# Recognizing a helical surface of mixed chemistry

How does an antibody grip a surface where aromatic rings lie beside charged side chains? The rings favor a close nonpolar cover, while the charges need water or a polar partner. This problem is posed by a largely helical site on a helix-turn-helix protein from Paraburkholderia megapolitana.

Target: MSYQELISKALKGRSVNSVAKILGIPQPSLDRYVKGTQIPNYDVAFRMAEEAGVPPGEAFKMLADEAKRRKEEGQKPSFSRCSK

Starting antibody Fv: VH: DVQLQESGPSLVKPSQTLSLTCSVTGDSITSNVWSWIRKFPGNRLEYMGFVINSDNAYYNPSLKSRISITRDTSKNQYYLDLNSVTTEDTATYYCANYFGNYWGQGTLVTVSA VL: DIVLTQSPATLSVTPGNSVSLSCRASQSVSKFLHWYQQKSHESPRLLIKYASQSVSGIPSRFSGSGSGTDFTLSINSVETEDFGMYFCQQLLGDISTFGGGTKLEIK

Structure prediction before any mutation:
Amino acid sequence: MSYQELISKALKGRSVNSVAKILGIPQPSLDRYVKGTQIPNYDVAFRMAEEAGVPPGEAFKMLADEAKRRKEEGQKPSFSRCSK
Amino acid sequence: DVQLQESGPSLVKPSQTLSLTCSVTGDSITSNVWSWIRKFPGNRLEYMGFVINSDNAYYNPSLKSRISITRDTSKNQYYLDLNSVTTEDTATYYCANYFGNYWGQGTLVTVSA
Amino acid sequence: DIVLTQSPATLSVTPGNSVSLSCRASQSVSKFLHWYQQKSHESPRLLIKYASQSVSGIPSRFSGSGSGTDFTLSINSVETEDFGMYFCQQLLGDISTFGGGTKLEIK
Repeated sequence: MSYQELISKALKGRSVNSVAKILGIPQPSLDRYVKGTQIPNYDVAFRMAEEAGVPPGEAFKMLADEAKRRKEEGQKPSFSRCSK
Repeated sequence: DVQLQESGPSLVKPSQTLSLTCSVTGDSITSNVWSWIRKFPGNRLEYMGFVINSDNAYYNPSLKSRISITRDTSKNQYYLDLNSVTTEDTATYYCANYFGNYWGQGTLVTVSA
Repeated sequence: DIVLTQSPATLSVTPGNSVSLSCRASQSVSKFLHWYQQKSHESPRLLIKYASQSVSGIPSRFSGSGSGTDFTLSINSVETEDFGMYFCQQLLGDISTFGGGTKLEIK
């Protein structure tokens, strides 16, 4: 299962705002996870797995694999910069 | 590099609570999933449970009524509490991350009257 | 509970020969199976992750195969430091489980 498939299964075609409330996370955070500009931590991934009906082992492996892929490909985390 | 170290008593009396600490260095406790595993005499391994945060811990059903796994991010530690121990809880206790690539050295806990 | 059955319980081998260790799951665990080595007085050492993926620092003579319910750890040309216990672990379900182990010993 891919990172994008986990996100899609957790959303179930609902709005980011409504799913963010269900997951108990800020809407801007979920928006970044959906866009793929930031990956969630394991707490959020576990909650997404529950919402998606996905086994936790699958979700944890998917997240660990995506984090490793981004590090090895030289992708920078898309975080706010302090230059503002 | 990531290192895990178990600490706590080596001897506990029956009916008491066994309390262990795993100290994590080289990584933030918030960036991984952490577990407790024990090995009985005779080389049988039992997965006890894991913790994501203090409100999200998952336990082996055989231990559910007796076990608690918690963590303290300010100390970078996580904990095992096992209530109402018997001699059958005598084992070597390991802390490890969920993915199995980091393990503590293990600590032998004997439950004896 | 997902039960992992390891066979044989004990495997005697002459150094230099190759062996295969079996782990069978009571229901599909897909590829979510790890293999560990544990020598006396040591912590478990991860050898193979997710059925067949290599682990940094592990000799290439160790390899894994299988998916679903039937898994194999292969050790090509066993060395004297390889003797000890071997365990499989499934990581698919809500709670992980281990197999009963295979003891690899000198023949």

All structures and outcomes here are computed, so each change in binding is a prediction rather than a measurement. Numbering runs sequentially along each chain. Antibody residues are labelled heavy or light, and unlabelled residues belong to the target. Each candidate is built on and compared with the baseline, the best design so far, which is initially the starting antibody.

## The aromatic patch and its rim

The first candidate changes heavy phenylalanine 99 to serine in CDR-H3, where the ring rests against Tyr42, Phe60 and Ala64. Predicted affinity decreases sharply, and no reliable bound arrangement emerges. Serine is small and polar, so it probably leaves this nonpolar patch uncovered.

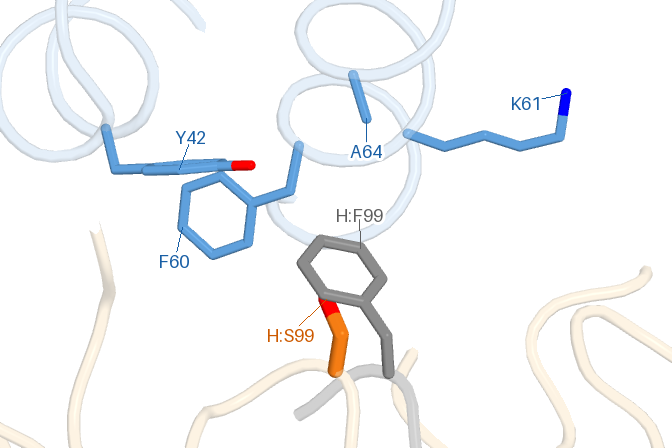
Heavy phenylalanine 99 to serine, with the old side chain gray, the new one orange, and target Tyr42, Phe60, Lys61 and Ala64 blue. Dashes in these pictures mark polar contacts in a single prediction; some don't hold up in repeat predictions, and the text doesn't count them.

The next pairs heavy phenylalanine 50 to isoleucine with light tyrosine 50 to glutamate. The phenylalanine, in CDR-H2, meets Phe46 and Phe60, and the tyrosine, in CDR-L2, lies against Lys61. The candidate ranks far lower and has no dependable docking position. Glutamate could in principle pair with lysine, but it offers less packing surface than tyrosine. Either mutation could be responsible.

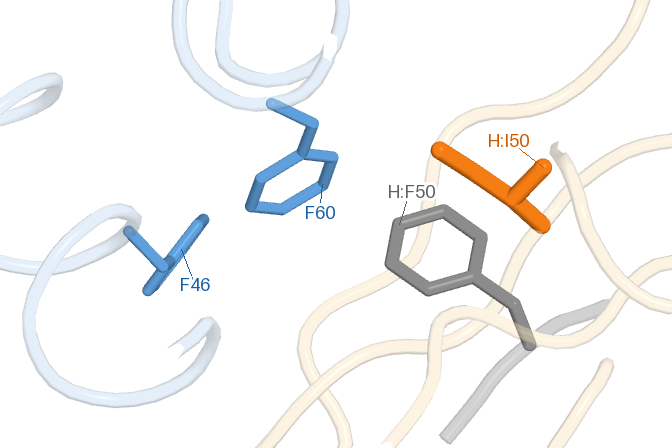
Heavy phenylalanine 50 to isoleucine, near target Phe46 and Phe60.

Heavy asparagine 101 to alanine is combined with light leucine 91 to valine. The asparagine, in CDR-H3, has no persistent target contact, and the leucine, in CDR-L3, only grazes Gly57. The pair is predicted to weaken binding. Neither new residue holds a steady contact, and the contacts do little to explain the loss; an effect on loop shape is possible.

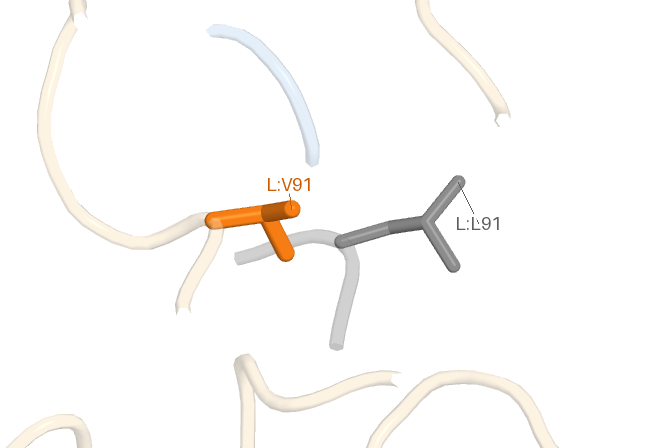
Light leucine 91 to valine, with no target residue near enough to draw.

Another candidate changes heavy tyrosine 98 to isoleucine and light phenylalanine 32 to threonine. The tyrosine, in CDR-H3, covers Gly57 and Phe60, while the CDR-L1 phenylalanine spans Gly57, Glu58 and Lys61. The mutations are predicted to destabilize the complex greatly, leaving its geometry uncertain. Glycine exposes helix backbone on which a flat ring can lie, and two short, branched side chains probably cover it poorly.

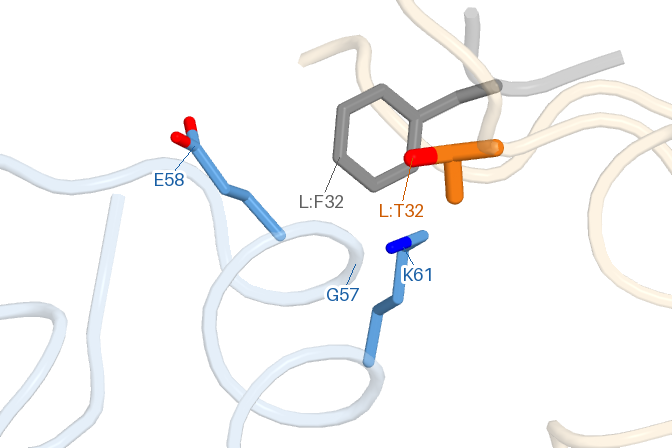
Light phenylalanine 32 to threonine, beside target Gly57, Glu58 and Lys61.

Heavy asparagine 53 to histidine comes with light tyrosine 50 to arginine. The CDR-H2 asparagine hydrogen-bonds to Asp43, and the tyrosine leans on Lys61. Predicted affinity decreases steeply, and the antibody finds no convincing placement. Histidine may crowd Asp43, or arginine may be repelled by Lys61.

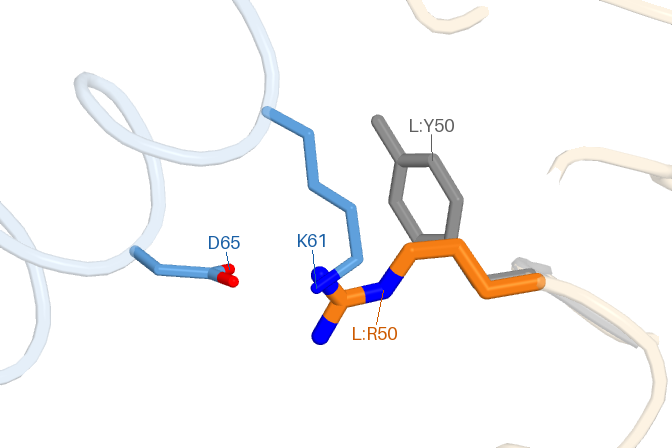
Light tyrosine 50 to arginine, overlaid on the baseline pose near target Lys61 and Asp65.

Heavy phenylalanine 99 to proline and light phenylalanine 32 to leucine replace the ring on Tyr42, Phe60 and Ala64 and the ring on Gly57, Glu58 and Lys61. This candidate ranks much lower, with no trustworthy bound structure. Both replacements are nonpolar, which suggests that nonpolar character alone is insufficient for at least one position. Proline may also distort CDR-H3.

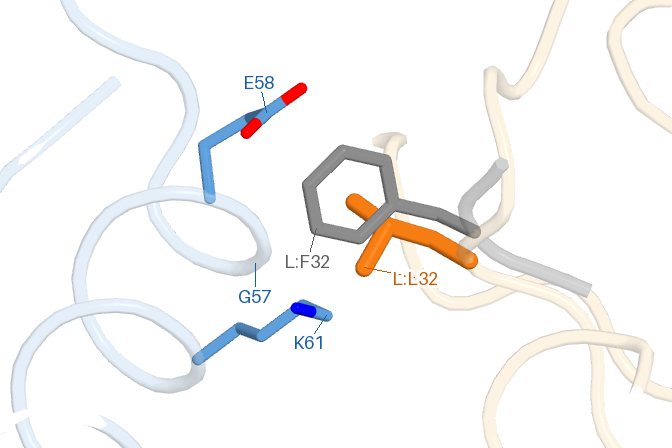
Light phenylalanine 32 to leucine, beside target Gly57, Glu58 and Lys61.

Heavy valine 33 to proline is tested with light tyrosine 50 to arginine. The CDR-H1 valine nestles against Tyr42 and Phe60, and the tyrosine contacts Lys61. Together they are predicted to weaken binding severely, and the docking is unresolved. Proline removes a backbone hydrogen-bond donor, but the arginine, shared with an earlier low-ranking candidate, could account for the loss.

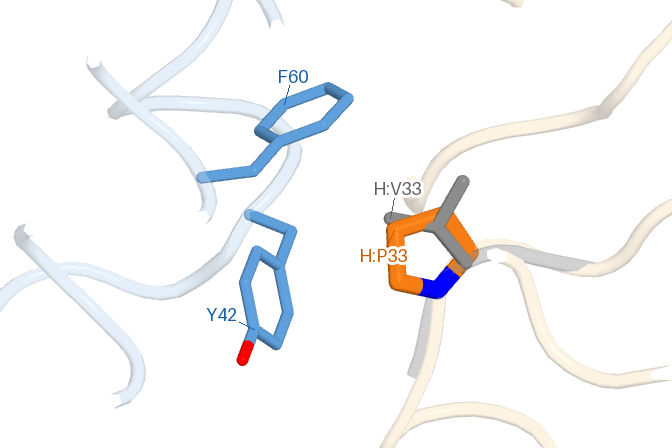
Heavy valine 33 to proline, overlaid on the baseline pose near target Tyr42 and Phe60.

## The contacts at Phe46 and Pro55

Heavy tyrosine 58 to serine and light leucine 92 to serine alter a CDR-H2 contact with Phe46 and a CDR-L3 contact with Pro55, a target loop residue. Predicted affinity decreases by a wide margin, and no clear binding mode remains. Serine is probably too short to maintain one or both contacts.

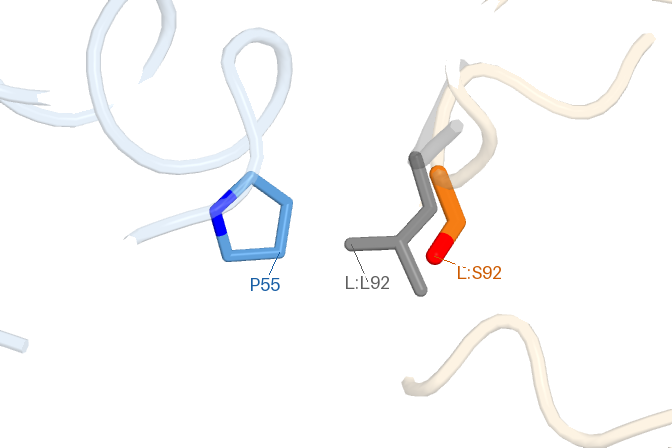
Light leucine 92 to serine, overlaid on the baseline pose near target Pro55.

Heavy tyrosine 98 to isoleucine returns, now with light leucine 92 to tyrosine. The original residues sit on Gly57 and Phe60, and on Pro55, respectively. The candidate ranks far below the baseline and cannot be placed with confidence. Tyrosine may be too bulky beside Pro55, although the repeated loss of the ring at heavy 98 is an equally plausible cause.

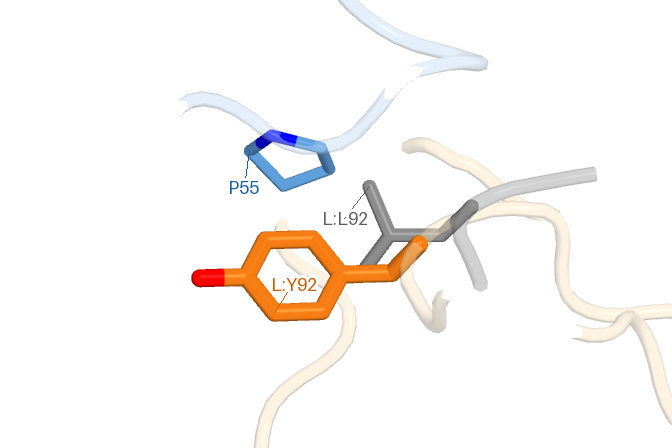
Light leucine 92 to tyrosine, next to target Pro55.

## The polar edge at Asp43

A single mutation, heavy asparagine 53 to glycine, removes a side chain that hydrogen-bonds to Asp43. It is predicted to strengthen binding, and this candidate becomes the baseline. Heavy Gly53 only brushes Asp43, but heavy Asn56 now supplies a hydrogen bond to it. Glycine's small size and backbone freedom may let CDR-H2 settle so that this neighbor can reach the carboxylate.

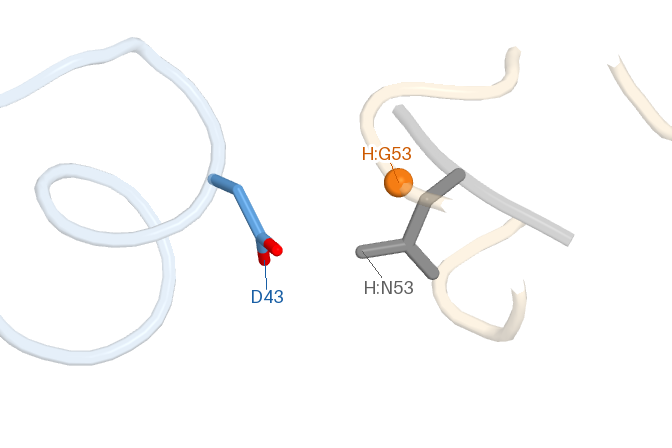
Heavy asparagine 53 to glycine, near target Asp43.

Heavy asparagine 56 to aspartate then alters that new partner of Asp43. The mutation is predicted to destabilize the complex strongly, and no credible arrangement is found. The side chain keeps nearly the same shape but trades a hydrogen-bond donor for a negative charge, which probably repels Asp43.

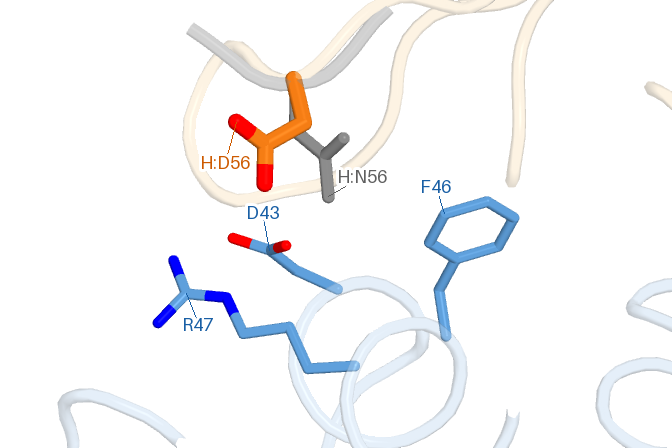
Heavy asparagine 56 to aspartate, overlaid on the baseline pose near target Asp43, Phe46 and Arg47.

## The surface around Phe60

With heavy Gly53 retained, the next candidate changes heavy tyrosine 98 to asparagine and light tyrosine 50 to lysine. These rings currently contact Phe60 and Lys61, respectively. Predicted affinity decreases greatly, and the bound geometry is indeterminate. A small amide is likely a poor cover for Phe60, and the new lysine may repel Lys61.

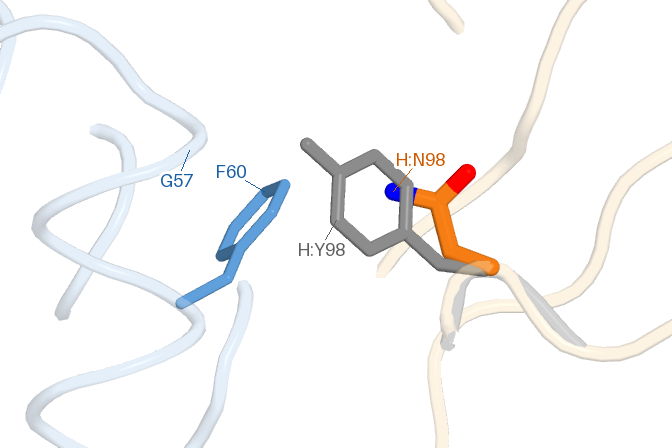
Heavy tyrosine 98 to asparagine, overlaid on the baseline pose near target Gly57 and Phe60.

Heavy tyrosine 58 to leucine and heavy tyrosine 98 to threonine exchange the rings that meet Phe46 and Phe60. The candidate ranks much lower, again without a reliable docking. Shorter side chains may fail to reach across these phenylalanines, though the two effects cannot be separated.

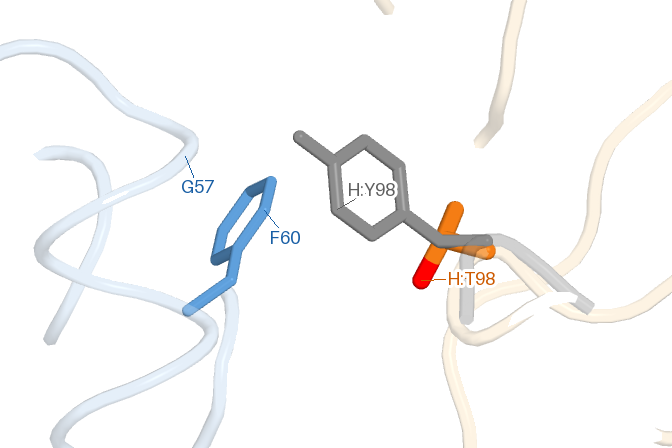
Heavy tyrosine 98 to threonine, overlaid on the baseline pose near target Gly57 and Phe60.

Heavy tyrosine 98 to phenylalanine is paired with light aspartate 94 to serine. The tyrosine rests on Phe60, and the CDR-L3 aspartate just skims Pro56. Predicted affinity increases, and both mutations join the baseline. Heavy Phe98 lies against Gly57 as well as Phe60, while light Ser94 lightly touches Phe46 and Pro56. Keeping the ring without its hydroxyl may improve the fit, and removing a charge may make nearby nonpolar surface easier to bury. Neither mutation can be credited alone.

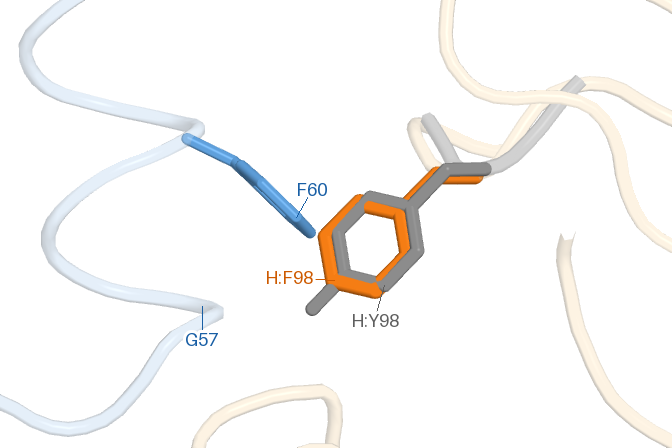
Heavy tyrosine 98 to phenylalanine, against target Gly57 and Phe60.

## Where rings and charges meet

Heavy phenylalanine 50 to leucine accompanies heavy tyrosine 58 to arginine. The phenylalanine contacts Phe46 and Phe60, and the tyrosine contacts Phe46. The pair is predicted to stabilize the complex and is carried into the baseline. Heavy Arg58 still packs against Phe46 and adds a salt bridge to Glu50. Heavy Leu50 has no lasting target contact, and heavy Asn56 loses its packing against Asp43 while keeping the hydrogen bond. Arginine plausibly suits this boundary because its long side chain can lie along a ring and still deliver a charge, although its contribution is not isolated.

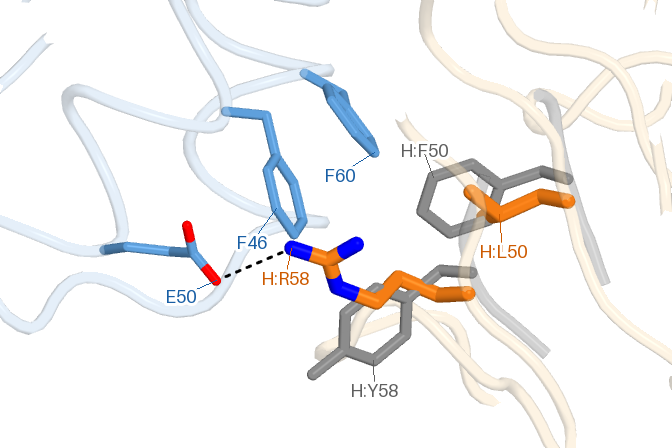
Heavy tyrosine 58 to arginine and heavy phenylalanine 50 to leucine, with target Phe46, Glu50 and Phe60.

Heavy phenylalanine 99 to aspartate is combined with light serine 94 to glutamine. The ring covers Tyr42, Phe60 and Ala64, and the serine now sits against Pro56. The candidate is predicted to weaken binding substantially. Neither replacement keeps a steady target contact. As with serine and proline at heavy 99, losing the ring is a likely cause, though the longer glutamine may also fit poorly.

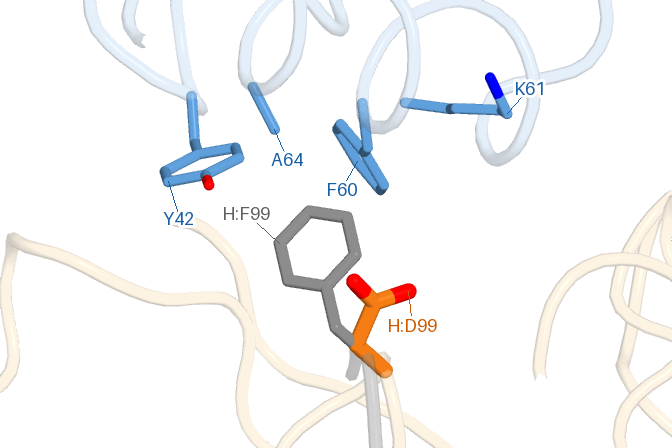
Heavy phenylalanine 99 to aspartate, near target Tyr42, Phe60, Lys61 and Ala64.

Heavy asparagine 56 to tryptophan comes with heavy phenylalanine 98 to glutamate. The asparagine hydrogen-bonds to Asp43 and lies against Phe46, while the phenylalanine covers Gly57 and Phe60. This candidate ranks far lower. The antibody docks differently: heavy Trp56 contacts Tyr42, Asp43 and Phe60 and hydrogen-bonds to Asp43, while heavy Glu98 scarcely reaches Gly57. The tryptophan's bulk or the loss of the ring may drive the shift, and the new contacts apparently do not compensate.

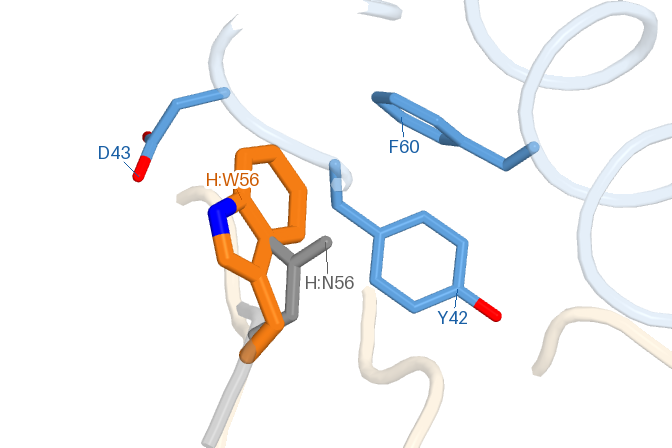
Heavy asparagine 56 to tryptophan, with the baseline antibody overlaid on the new pose near target Tyr42, Asp43 and Phe60.

## The interface as a whole

The best design carries heavy Gly53, Phe98, Leu50 and Arg58, together with light Ser94. It ranks far higher than the starting antibody, and its interface is predicted with confidence.

Final antibody Fv: VH: DVQLQESGPSLVKPSQTLSLTCSVTGDSITSNVWSWIRKFPGNRLEYMGLVIGSDNARYNPSLKSRISITRDTSKNQYYLDLNSVTTEDTATYYCANFFGNYWGQGTLVTVSA VL: DIVLTQSPATLSVTPGNSVSLSCRASQSVSKFLHWYQQKSHESPRLLIKYASQSVSGIPSRFSGSGSGTDFTLSINSVETEDFGMYFCQQLLGSISTFGGGTKLEIK

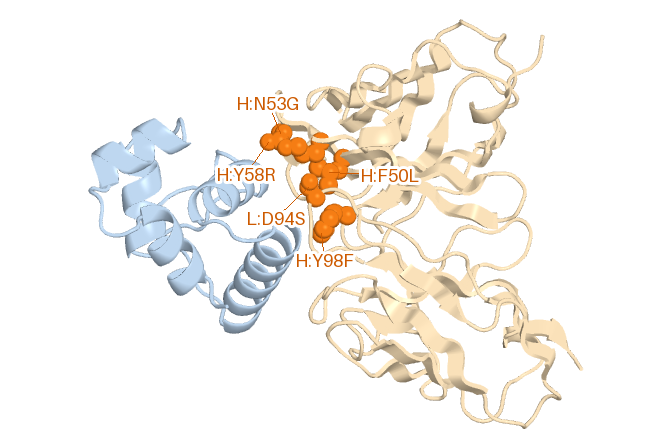
The final complex, with the target pale blue, the antibody pale orange, and side chains that differ from the start as orange spheres.

The predictions favor a nonpolar cover over Tyr42, Phe46 and Phe60, supplied by phenylalanines at heavy 98 and 99 alongside heavy Val33 and Ile52. Heavy Phe99 has the most direct support, while the ring at heavy 50 is dispensable in the company of heavy Arg58. On the light chain they favor keeping Phe32 over Gly57, Glu58 and Lys61, Tyr50 against Lys61, and Leu92 on Pro55, where its backbone also hydrogen-bonds to that of Gly57. A small, neutral residue at light 94 fits beside Pro56. These light-chain preferences are tentative, since each position is only tested in paired mutations.

At the acidic edge, the predictions favor glycine at heavy 53, a compact hydrogen-bond donor for Asp43 at heavy 56, and a long, positive side chain at heavy 58 that reaches past Phe46 to Glu50. They disfavor a negative charge facing Asp43, the loss of either CDR-H3 ring and, less certainly, a charge of either sign at light 50 or proline at heavy 33.